Q: The target is a DUF1617 family protein from Carnobacteriaceae, possibly a single domain of it.

Target sequence: MKNYEIANINGVLMELLDQPIKGKLKFKLFKLKVELENKLKVVSETLKDVEDEEERTEIINEEQEVSFETFEESDLENLELSIRQLSALQPILKGEC

Starting nanobody, numbered sequentially: QVQLVESGGGLVQAGGSLRLSCAASGALFEFYTYTWFRQAPGKEREFVAAVFASGGSTTYLPSVKGRFTISRDNAKNTVYLQMSSLKPEDTAVYYCGGVLLGLGLDEEDIEYWGQGTQVTVSS

A: All structures and changes in binding discussed here are computed, not measured.

Q: What happens with Gly55 to Pro in the binder's CDR2, together with Asp109 to Asn in CDR3?

A: The pair is predicted to weaken binding, so the starting design remains the baseline. Gly55 only grazes the target, whereas proline rests against target Asn8, Val12, Arg84 and Ala88 and makes a backbone hydrogen bond to Arg84. However, the binder loses the hydrogen bond from Ser54 to target Asn8, and the backbone bonds from positions 108 and 109 to target Lys48.

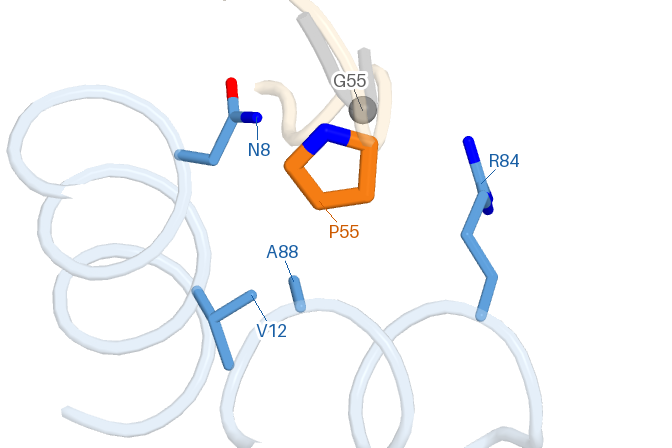
Gly55 to Pro beside target Asn8, Val12, Arg84 and Ala88, with the old side chain gray, the new one orange and target residues blue. Throughout, dashed lines are the polar contacts of just the one model drawn; some don't hold up in repeat predictions, and the text doesn't count them.

Q: And Gly55 to Pro alone?

A: The score is essentially unchanged, and the baseline stays. Proline makes the same new contacts and binder Ser54 again loses its bond, so gain and loss may cancel. The bonds to target Lys48 survive, suggesting that Asn109 accounts for the previous variant's decline.

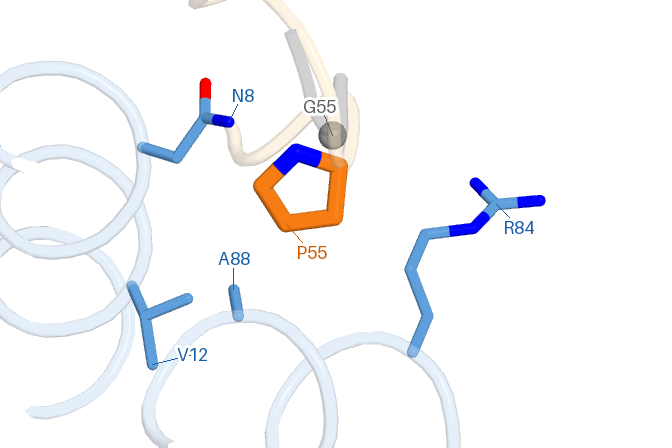
Gly55 to Pro with target Asn8, Val12, Arg84 and Ala88.

Q: What about Leu100 to Tyr with Glu111 to Asp, both in CDR3?

A: The modelled interface deteriorates sharply, and no reliable binding arrangement emerges. In the baseline, Leu100 lies against target Leu47, Arg56 and Ile60, while Glu111 forms a salt bridge with Arg56. Tyrosine may be too bulky or aspartate too short, but their effects cannot be separated.

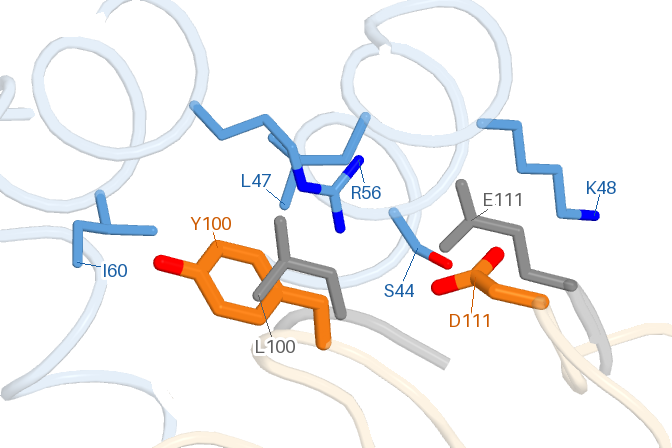
Leu100 to Tyr and Glu111 to Asp near target Ser44, Leu47, Lys48, Arg56 and Ile60.

Q: How does Phe31 to His in CDR1 fare?

A: It is inferior by the score. Both rings contact target Tyr4 and Ile60, but the more polar histidine probably suits these hydrophobic neighbors less well. Binder Asp109 and Glu111 also lose contacts with target Lys48, although CDR3 gains some packing elsewhere.

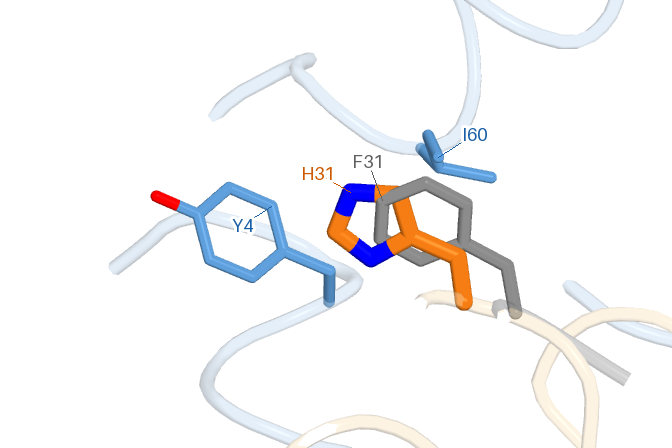
Phe31 to His beside target Tyr4 and Ile60.

Q: What comes of Ala27 to Gln in CDR1 with Asp109 to Asn?

A: The modelled interaction gets stronger, and this variant becomes the baseline. Ala27 hardly reaches target Glu53, while Gln27 lies against it and forms a backbone hydrogen bond. Asn109 gives up the bond to target Lys48 and only brushes Lys41 and Ser44. The binder also shifts, bringing its Leu100 onto target Val43 and Ser44 and its Leu101 onto Ala7, while CDR2 loses some hydrogen bonds. Gln27 is a plausible contributor, but no variant tests it alone.

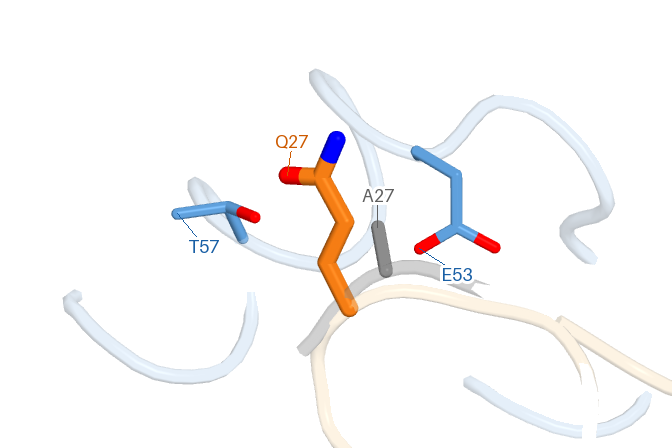
Ala27 to Gln with target Glu53 and Thr57.

Q: From there, what do Asn109 to Trp and Glu111 to Gln do?

A: Together they are computed to be highly unfavorable. Tryptophan covers target Leu40, Lys41 and Ser44, and Gln111 settles against Lys48, where the old residues make only light contact. But the binder moves, losing the bond from its Gln27 to target Glu53 and the packing of its Leu100 on Val43 and Ser44. The new contacts apparently do not compensate.

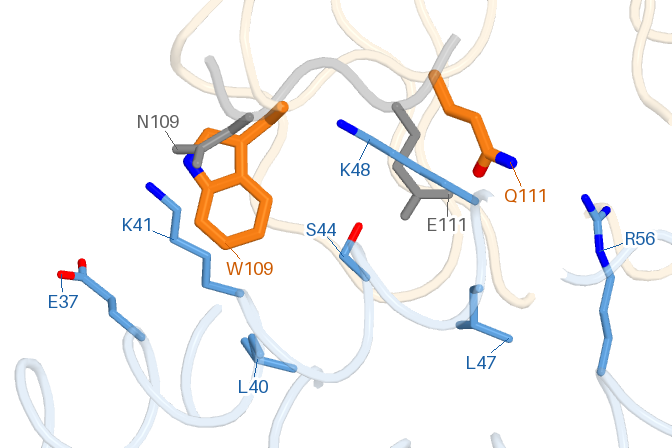
Asn109 to Trp and Glu111 to Gln near target Leu40, Lys41, Ser44, Lys48 and Arg56.

Q: How about Ser54 to Gly with Gly55 to Asp in CDR2?

A: This variant is far inferior by the score, with no dependable placement on the target. Binder Ser54 normally touches target Gly11 and hydrogen-bonds to Glu15. Glycine removes that hydroxyl, and Asp55 would put a negative charge near the same glutamate. Either could be responsible.

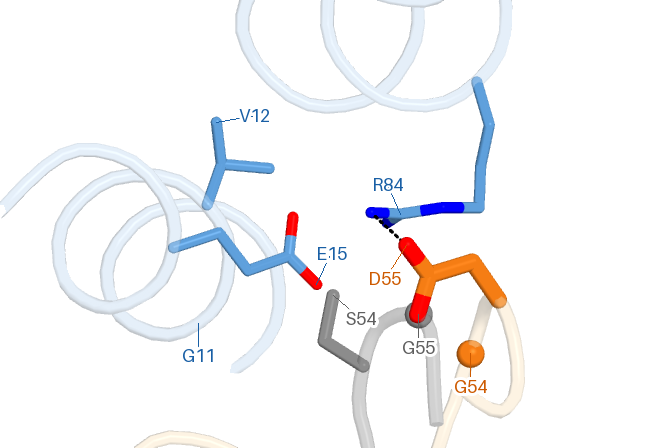
Ser54 to Gly and Gly55 to Asp near target Gly11, Val12, Glu15 and Arg84.

Q: What does Gly55 to Pro do on the current baseline?

A: Here it is predicted to weaken binding greatly. Proline makes its familiar contacts with target Asn8, Val12, Arg84 and Ala88, but the binder shifts. Its Leu100 leaves target Val43 and Ser44, and its Gly102 loses a backbone hydrogen bond to Asn10. A replacement that is neutral in one arrangement can be costly in another, perhaps because accommodating it displaces a different loop.

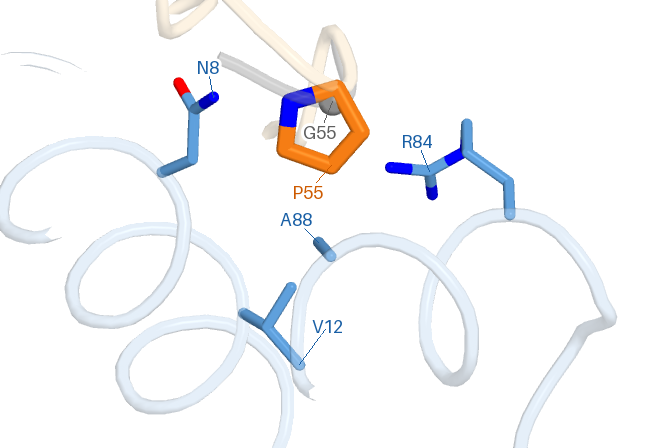
Gly55 to Pro with target Asn8, Val12, Arg84 and Ala88, the old binder overlaid on the new pose.

Q: What is the effect of Leu101 to Lys in CDR3?

A: The modelled interface improves, and Lys101 joins the baseline. Like leucine, lysine lies against target Ala7 and Asn8, but it adds a hydrogen bond to Asn8. Its long carbon chain seems to preserve the packing while its amino tip offers a polar interaction that leucine cannot.

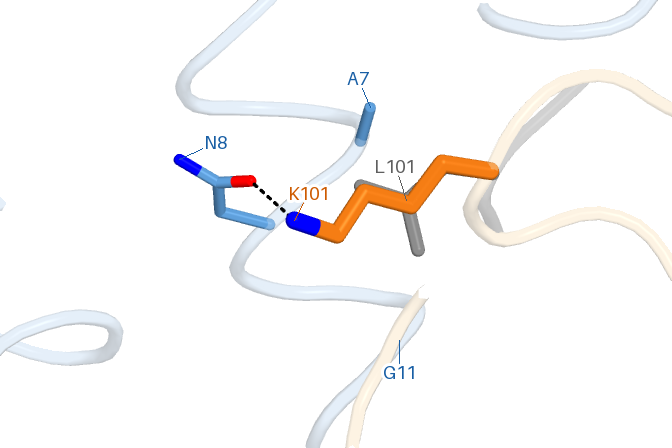
Leu101 to Lys beside target Ala7, Asn8 and Gly11.

Q: And next door, Leu100 to His?

A: The modelled interaction gets much weaker. Leucine fits against target Val43, Ser44 and Leu47, whereas histidine only skims them. A flat, polar ring probably fits this largely hydrophobic patch poorly, which would also be consistent with the earlier Tyr100 variant.

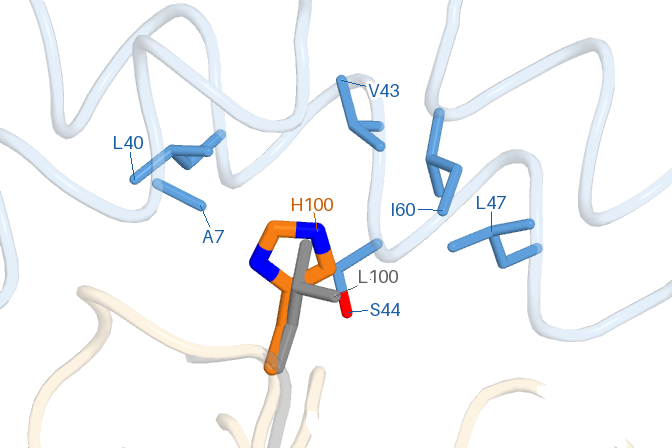
Leu100 to His among target Ala7, Leu40, Val43, Ser44, Leu47 and Ile60.

Q: What follows from Leu28 to Asn in CDR1 with Gly102 to Asn in CDR3?

A: The combination is computed to be very unfavorable, and the binder's position becomes uncertain. In the baseline, Leu28 rests on target Arg56 and Gly102 makes its backbone bond to Asn10. Either contact could be disrupted, and this variant cannot tell us which.

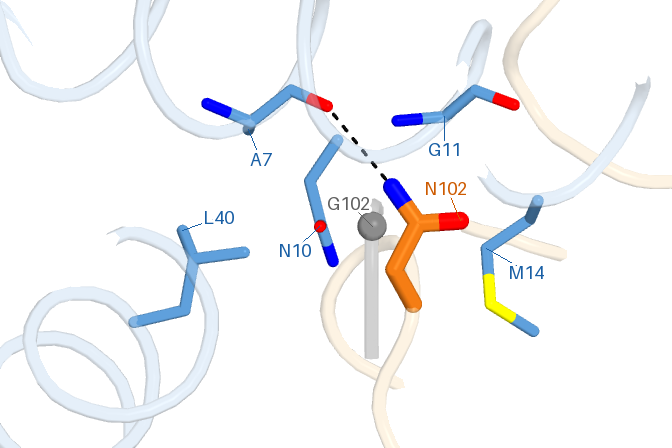
Gly102 to Asn near target Ala7, Asn10, Gly11, Met14 and Leu40.

Q: What about Leu28 to Phe?

A: Binding is predicted to weaken. Phenylalanine keeps the contact with target Arg56 and extends to Thr57 and Ile60, so the contacts do not explain the decline. Touching more of the target is no guarantee of improvement.

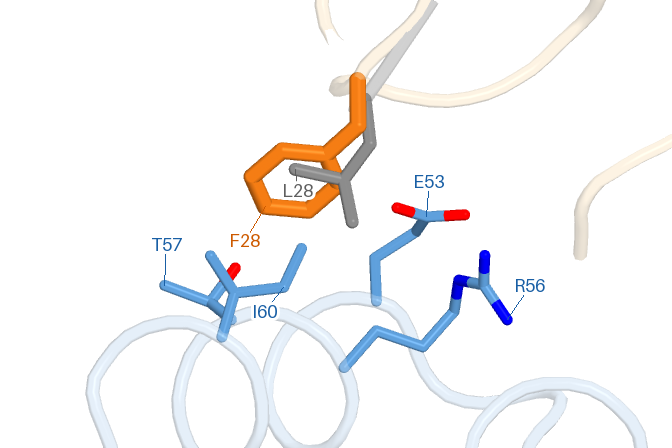
Leu28 to Phe with target Glu53, Arg56, Thr57 and Ile60.

Q: How does Gly55 to Gln with Asn109 to Trp turn out?

A: The modelled interface deteriorates greatly. Gln55 keeps the backbone bond that Gly55 now makes to target Glu15 and adds hydrogen bonds to Ser82 and Gln85, while Trp109 leans on Lys41. Meanwhile, binder Val2, Ser54 and Leu103 lose their packing against target Arg56, Gly11 and Lys41, respectively. Both variants containing Trp109 fare badly, though neither isolates it.

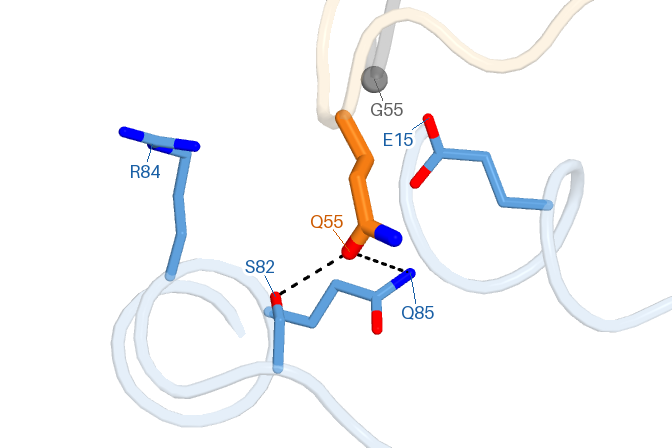
Gly55 to Gln near target Glu15, Ser82, Arg84 and Gln85.

Q: And Phe31 to Met with Tyr32 to Phe in CDR1?

A: The score is about level, so the baseline is kept. Methionine retains contact with target Tyr4 and Ile60 but not Ala7, and Phe32 lacks the hydroxyl that bonds to target Arg56. That bond appears dispensable in this pairing, and a hydrophobic side chain at position 31 may suffice without a ring.

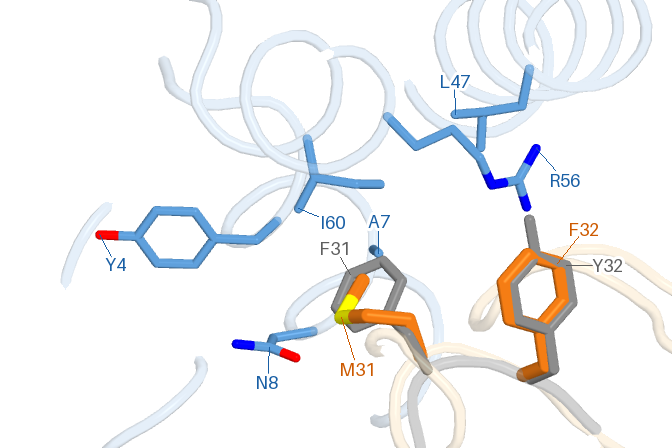
Phe31 to Met and Tyr32 to Phe near target Tyr4, Ala7, Leu47, Arg56 and Ile60.

Q: What does Gly102 to Asn do by itself?

A: It is predicted to weaken binding severely, again leaving no trustworthy arrangement. This replacement alone is thus enough to account for the result with Asn28. Glycine probably lets the backbone approach target Asn10 closely, or adopt a turn that a side chain would hinder.

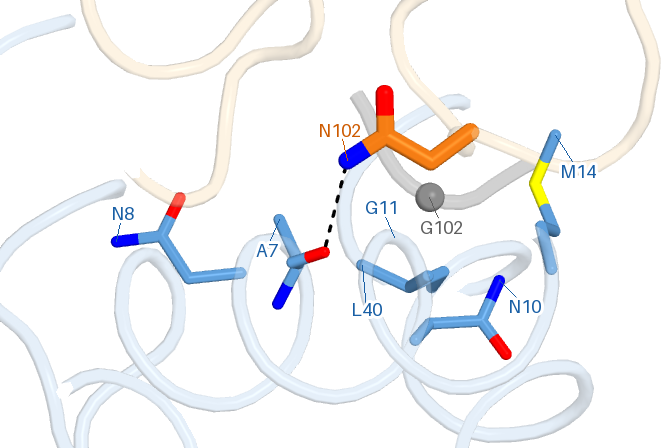
Gly102 to Asn among target Ala7, Asn8, Asn10, Gly11, Met14 and Leu40.

Q: What about Leu103 to Tyr in CDR3?

A: It is markedly inferior by the score. Tyrosine keeps leucine's contacts with target Leu40 and Lys41 and adds Ser44. However, binder Ser54 and Gly55 lose their hydrogen bonds to target Glu15, and Val2 leaves Arg56. The larger ring may nudge the nanobody out of alignment.

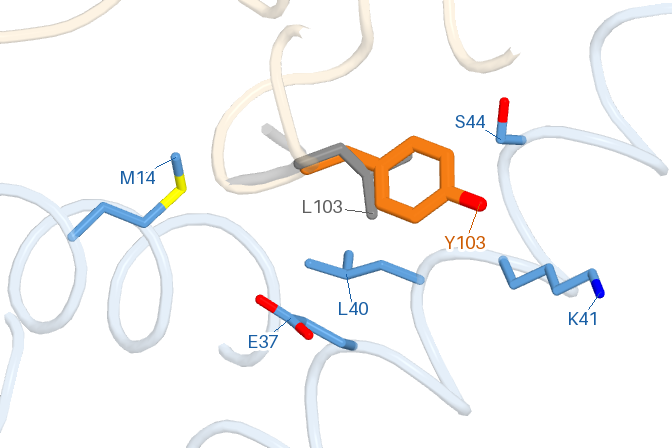
Leu103 to Tyr with target Met14, Glu37, Leu40, Lys41 and Ser44.

Q: Which design comes out best overall?

A: The one carrying Ala27 to Gln, Leu101 to Lys and Asp109 to Asn. It is far superior to the start by the score, and its interface is predicted with confidence.

Final sequence: QVQLVESGGGLVQAGGSLRLSCAASGQLFEFYTYTWFRQAPGKEREFVAAVFASGGSTTYLPSVKGRFTISRDNAKNTVYLQMSSLKPEDTAVYYCGGVLKGLGLDEENIEYWGQGTQVTVSS

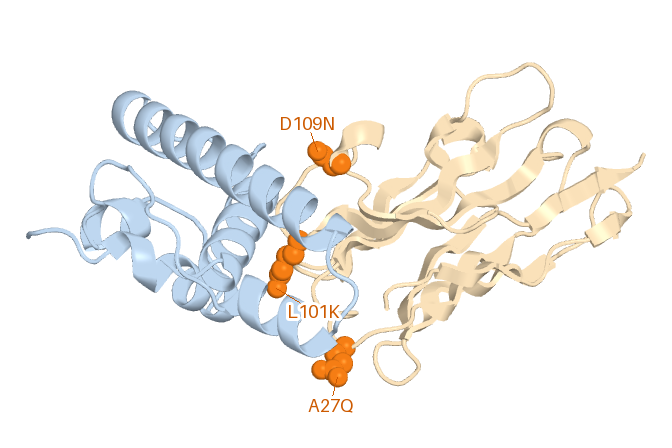
The whole final complex, with the target pale blue, the binder pale orange and side chains that differ from the start as orange spheres.

Q: So what does this target want from a binder?

A: The predictions favor a CDR3 that fits closely against the target's helices. That means leucine at binder position 100 for target Val43, Ser44 and Leu47, a long hydrogen-bond donor such as lysine at 101 for Asn8, glycine at 102 for Asn10, and leucine at 103 for Leu40 and Lys41. In the final model, binder Glu108 and Glu111 add salt bridges to target Lys41 and Arg56, though neither is tested alone.

In CDR1, they favor leucine at 28 against target Arg56 and a hydrophobic residue at 31 for Tyr4 and Ile60. Binder Gln27, which meets target Glu53, is supported only together with Asn109. In CDR2, they favor keeping the small Ser54 and Gly55, which hydrogen-bond to target Glu15.

They argue against rings at binder positions 28, 100 and 103, histidine at 31, asparagine at 102, larger residues at 55 in this arrangement and, less certainly, tryptophan at 109. Extra contacts at one position often come with losses in another loop, so the predictions favor replacements that add an interaction while preserving the surrounding fit.